# Fitting a nanobody to a helical face of a ketosteroid isomerase-like protein

A surface that mixes hydrocarbon with charge poses a chemical problem: a binder must cover the nonpolar groups without stranding polar ones away from water. The ketosteroid isomerase-like protein from Sphingomonas presented such a site, formed largely by helices and adjoining loops. All structures and binding changes described here were computational predictions, not observations.

Target sequence: MLKLIAFTSLLAATGSAAAAAPADEAAKAIATTLDKFNAGDVQAFIDAHTADAVITDEFAPYLWSGEGSVKRWLDDYAKDAAARKIENGRVLHGRQTQASSFGERAYVVLPTTYCMTEAGIPKAGEGHMTFVMTQAAGSWKIAGWTYSAPSPTAYTSKQGKCGKAK

Starting nanobody: EVQLVESGGGLVQAGGSLRLFCAASGFTIPYLQEAWLRQAPGKRREWVALIGLSGSKEYADSVKDRFTISRDNAKNTVSLQMNSLKPEDTAIYFCARITFNQHILWGQGTQVTVSS

Residues are numbered sequentially along each chain, without an antibody scheme. Every mutation was in the nanobody, and each candidate was made from and compared with the current lead, initially the starting design.

## The three binding loops

The first candidate, T28L, replaced a CDR1 threonine that made no steady target contact. Computed binding was essentially unchanged, and the mutation was set aside. Leucine made no lasting contact either, suggesting that the position lay outside the interface.

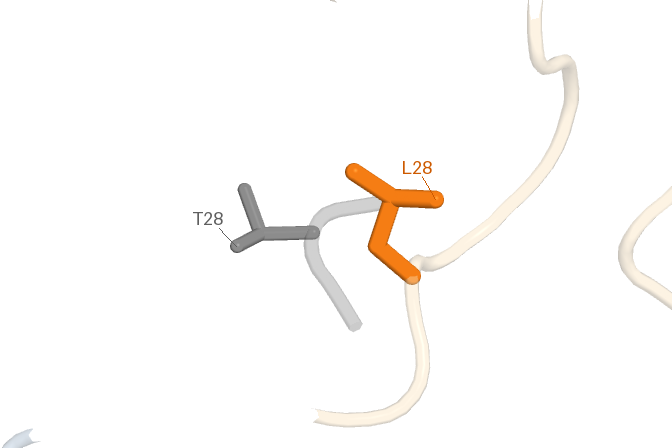
T28L has no target residue close enough to draw; close-ups show old side chains in gray, new ones in orange and target residues in blue. Each close-up shows one of several predicted models, with close polar atoms joined by dashes; only those that persist from model to model count as bonds in the text.

In P30L+Y31F+L53R, the original Pro30 rested on target Gly40 and Tyr31 grazed Val42, while CDR2's Leu53 lay against target Lys71 and Leu74 and hydrogen-bonded through its backbone to Asp75. The combination was predicted to impair binding severely. No reliable pose emerged; arginine beside target Lys71 was one possible cause.

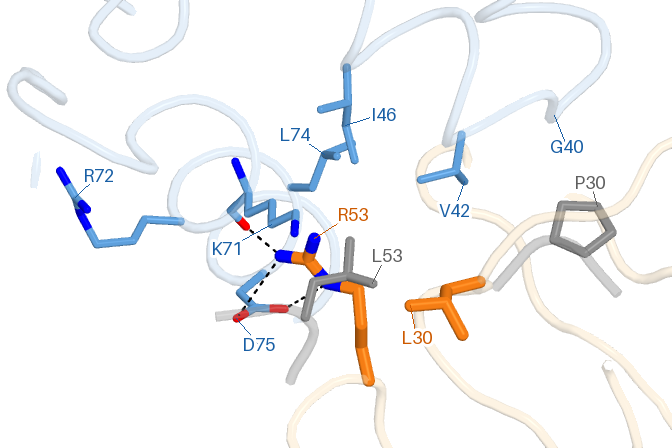
L53R and P30L are shown with target Gly40, Val42, Lys71, Leu74 and Asp75.

L32M+S54Y altered Leu32, which touched target Val42, Leu74 and Ala78, and Ser54, which met Arg72 and bonded to Asp75 through both backbone and side chain. Computed binding fell sharply, and the placement became uncertain. Tyrosine may have been too large to reproduce serine's bonding.

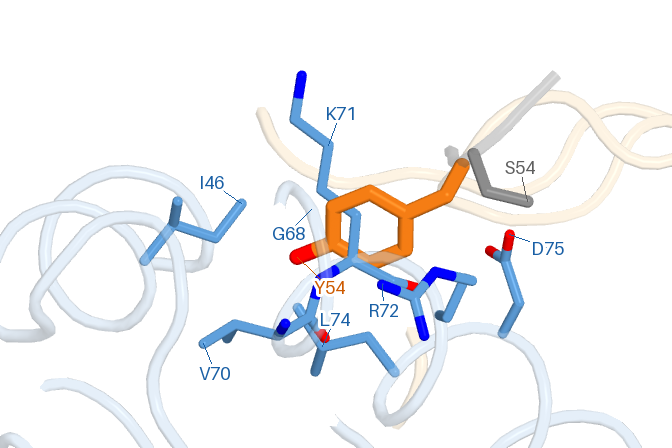
S54Y, laid onto the earlier design's pose, appears near target Lys71, Arg72 and Asp75.

Y31A+L32H+Q102T changed the peripheral Tyr31, the well-packed Leu32 and CDR3's Gln102, which touched target Ala81. This candidate was inferior by the score. It lacked a dependable pose, though polar histidine plausibly suited leucine's nonpolar surroundings poorly.

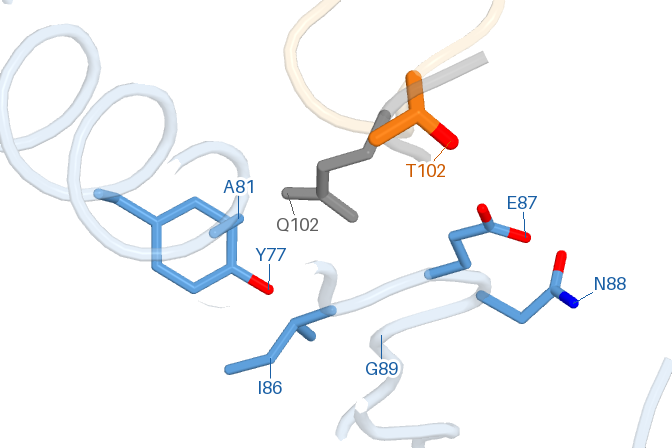
Q102T is shown with target Tyr77, Ala81 and Ile86 through Gly89.

L53I+F100V+N101T combined a change at Leu53 with two in CDR3, where Phe100 covered target Phe37, Asn38 and Gly40, and Asn101 made a backbone bond with Asn88. It was predicted to improve binding and became the current lead. Ile53 added target Val42, Val100 retained Phe37 and bonded through its backbone to Tyr77, and Thr101 extended the backbone pairing to Gly89. Elsewhere, nanobody Leu32 traded Val42 for Tyr77, and Ser56 gained a bond to Asp75. The branched side chains may have seated the loops better, but no single mutation could be credited.

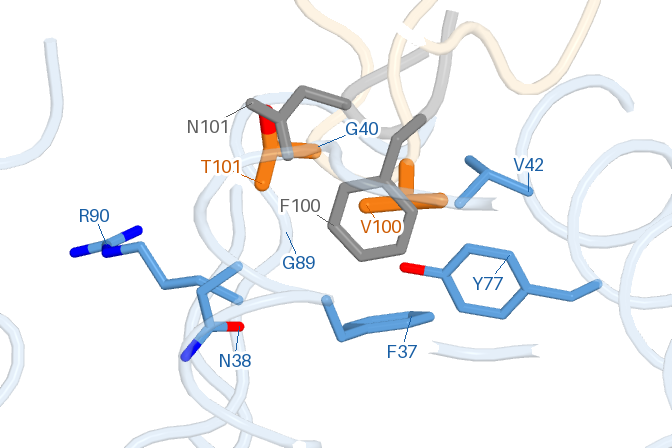
F100V and N101T appear with target Phe37, Asn38, Tyr77 and Gly89.

## Around target Asp75

S54D replaced the serine that now touched target Lys71 and still bonded to Asp75. It was predicted to weaken binding greatly. No credible pose remained, probably because a hydroxyl that could donate a hydrogen bond had become a carboxylate facing another.

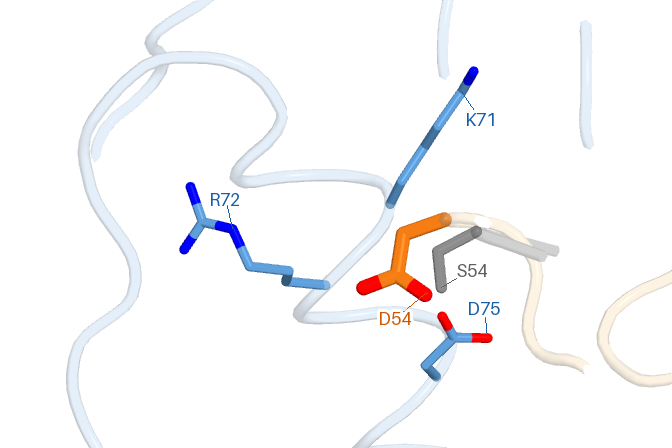
S54D is shown with target Lys71, Arg72 and Asp75.

Next came I53P, at the isoleucine that contacted target Val42, Lys71 and Leu74 and offered its backbone to Asp75. Computed binding dropped steeply, leaving the complex poorly defined. Proline has no backbone NH, so it likely sacrificed that bond along with some packing.

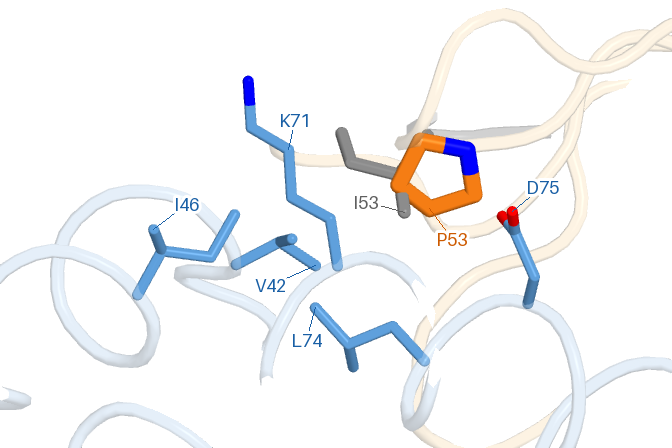
I53P appears with target Val42, Ile46, Lys71, Leu74 and Asp75.

S54T+S56D+K57I changed both serines bonded to target Asp75, plus a lysine with no persistent contact. The set was expected to hurt considerably. The nanobody could not be placed with confidence; repulsion between its Asp56 and target Asp75 was a reasonable suspect.

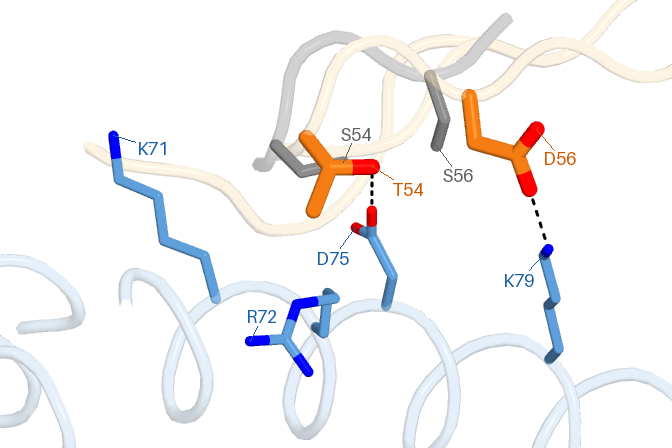
S54T and S56D are shown with target Lys71, Arg72, Asp75 and Lys79.

In Y31H+L32I+S54Q, Tyr31 had brushed target Gly40 and Val42, Leu32 had rested on Leu74, Tyr77 and Ala78, and Ser54 had held Asp75. The candidate was far inferior by the score and gave no trustworthy pose. Glutamine may have been too long, or isoleucine the wrong shape.

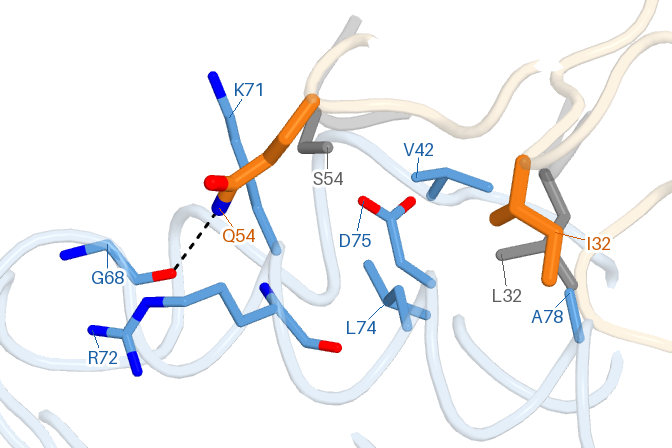
L32I and S54Q appear with target Val42, Lys71, Leu74, Asp75 and Ala78.

P30E+S54T+S56D replaced the proline on target Gly40 and, again, the serines at Asp75. Computed binding went down. Thr54 preserved the hydrogen bonding, and Glu30 bonded to the backbone of target Val42 and Gln43. However, Glu30 sat near target Asp41 and Asp56 near Asp75, so like charges probably outweighed the gains.

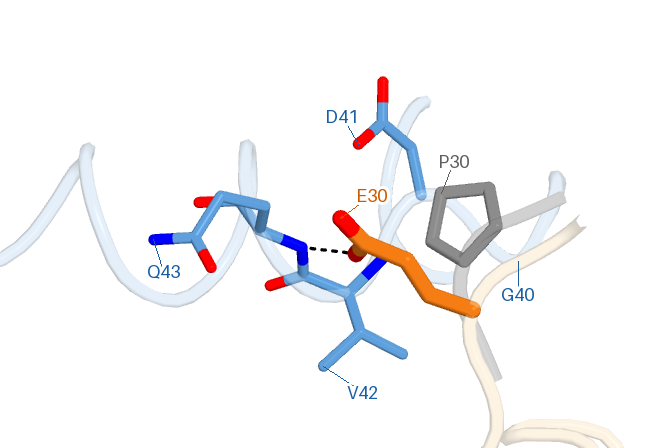
P30E is shown with target Gly40, Asp41, Val42 and Gln43.

## The flanks and face of the central helix

P30Q+Q102L changed the same proline along with Gln102, which by then touched target Ala81, Ile86 and Glu87 and hydrogen-bonded to Tyr77 and the Gly89 backbone. The pair was predicted to strengthen binding and became the current lead. Gln30 met target Val42 and bonded to Gln43, while Leu102 exchanged glutamine's hydrogen bonds for packing on Tyr77. Nanobody Val100 lost its Tyr77 bond but reached Gly40 and Val42. Either a neutral amide near target Asp41 or hydrocarbon against the aromatic ring could have supplied the benefit.

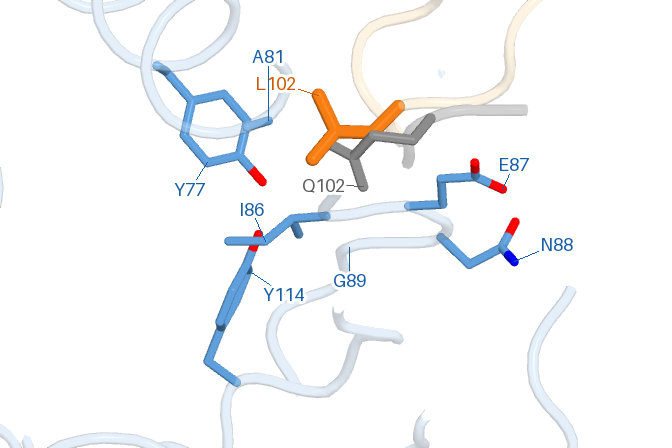
Q102L appears with target Tyr77, Ala81, Ile86, Glu87 and Tyr114.

S54T alone revisited the serine beside target Lys71 and Asp75. Predicted binding held roughly level, so the lead kept serine. Threonine maintained the Asp75 bonds and also touched Arg72. A small hydroxyl-bearing residue apparently sufficed, pointing to the accompanying mutations as the cause of the earlier losses with S54T.

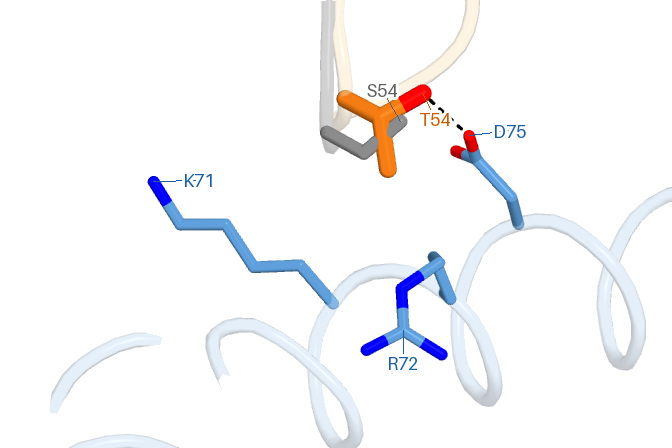
S54T is shown with target Lys71, Arg72 and Asp75.

Q30N+S56R replaced the glutamine bonded to target Gln43 and the serine bonded to Asp75. The candidate was about equal by the score and was not retained. Asn30 lost the Gln43 bond, whereas Arg56 lay against Asp75 and formed a salt bridge with target Asp76. These effects may have cancelled, or both may have been small.

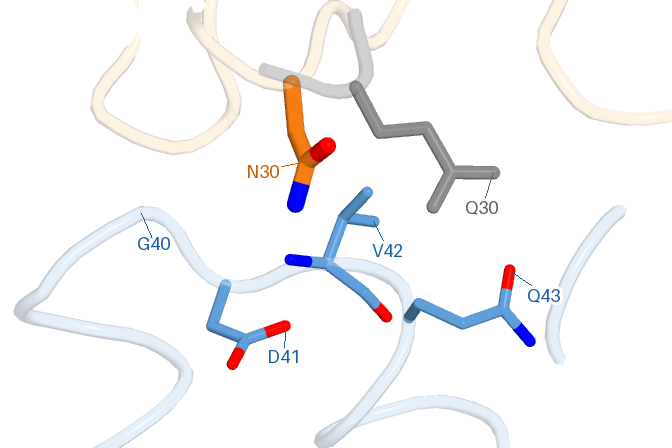
Q30N appears with target Gly40, Asp41, Val42 and Gln43.

Q33L changed a CDR1 glutamine that merely rested on target Ala78. Computed binding rose substantially, making this the current lead. Leucine contacted both Ala78 and Lys79, although nanobody Ser56 lost its Asp75 bond. An alanine methyl and a lysine's hydrocarbon stem likely suited leucine better than an amide with no steady bonding partner there.

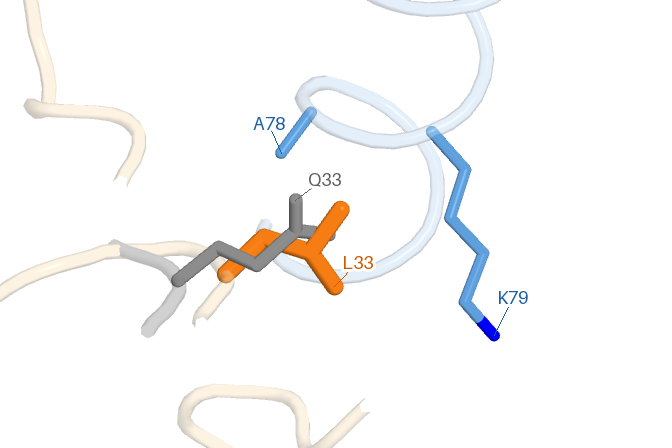
Q33L is shown with target Ala78 and Lys79.

S56T+E58D+L102F altered Ser56, now only grazing target Asp75, Glu58, salt-bridged to Lys79, and Leu102, lying on Tyr77, Ala81 and Glu87. It was predicted to impair binding markedly. Thr56 stayed peripheral and Phe102 added target Ile86, but Asp58 lost the salt bridge and nanobody Leu33 lost Lys79. Aspartate was probably too short, though the ring at 102 could also have contributed.

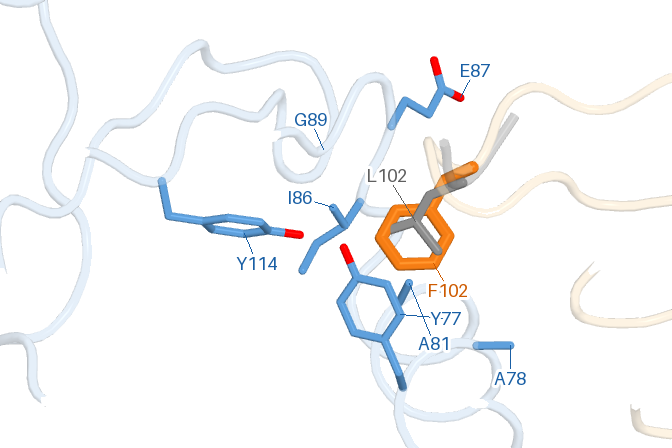
L102F appears with target Tyr77, Ala81, Ile86, Glu87 and Tyr114.

L102Y changed only the leucine on target Tyr77, Ala81 and Glu87. This mutation was expected to hurt badly. Tyrosine touched the same residues, so the contacts did not explain the loss; an aromatic ring may have fitted this space poorly.

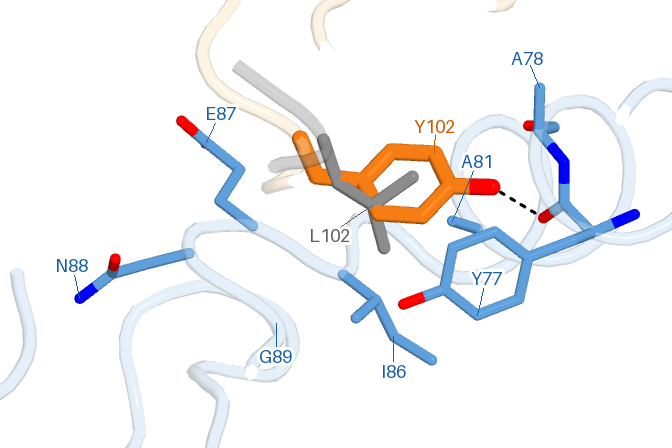
L102Y is shown with target Tyr77, Ala81, Ile86 and Glu87.

G52D+I53D+E58Q replaced Gly52, barely in reach of target Asp75, Ile53, on Val42, Lys71 and Leu74, and Glu58, paired with Lys79. Computed binding declined heavily. Both aspartates formed salt bridges with target Lys71, but Asp52 crowded Asp75, and position 53 lost its packing and backbone bond. Gln58 kept only a hydrogen bond to Lys79, and nanobody Gln30 lost its contacts. The new ion pairs apparently could not repay these costs.

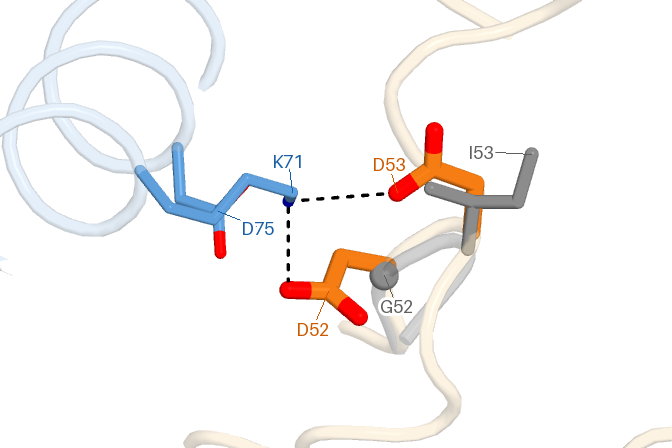
I53D and G52D appear with target Lys71 and Asp75, with the old binder laid onto the new pose.

## What the target wants

The best design overall was the lead obtained with Q33L, carrying P30Q+Q33L+L53I+F100V+N101T+Q102L. It was far superior to the start by the score, with a confidently modelled interface.

Final nanobody: EVQLVESGGGLVQAGGSLRLFCAASGFTIQYLLEAWLRQAPGKRREWVALIGISGSKEYADSVKDRFTISRDNAKNTVSLQMNSLKPEDTAIYFCARITVTLHILWGQGTQVTVSS

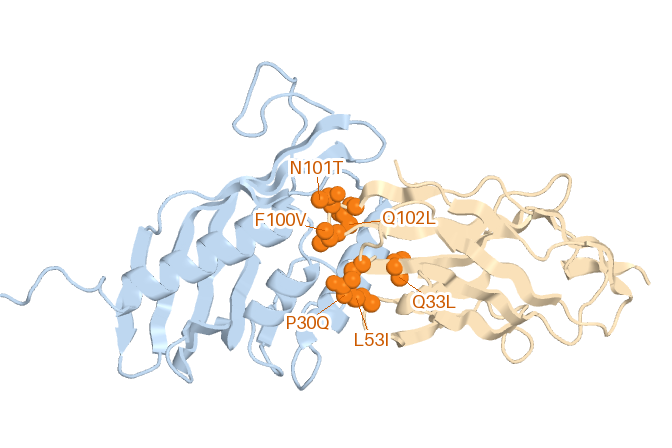
The final complex shows the target in pale blue, the nanobody in pale orange and side chains differing from the start as orange spheres.

The predictions favored aliphatic side chains across the middle of the site: nanobody Leu32 on target Leu74, Tyr77 and Ala78, Leu33 on Ala78 and Lys79, Ile53 on Val42, Lys71 and Leu74, Val100 on Phe37, and Leu102 on Tyr77 and Ala81. Leu33 had the clearest individual support.

Around this packing, they favored well-matched polar groups. Target Asp75 was served by the backbone at nanobody position 53 and by serine or threonine at 54, and target Lys79 by the full reach of Glu58. Nanobody Thr101 paired its backbone with target Asn88 and Gly89, while a neutral amide at 30 suited the edge near Val42 and Gln43.

They disfavored proline at 53, aspartate at 54 and tyrosine at 102. Less certainly, since the evidence came from combined mutations, they argued against large residues at 54, replacing Leu32, shortening or neutralizing Glu58, and placing additional acidic groups near target Asp75 or Asp41.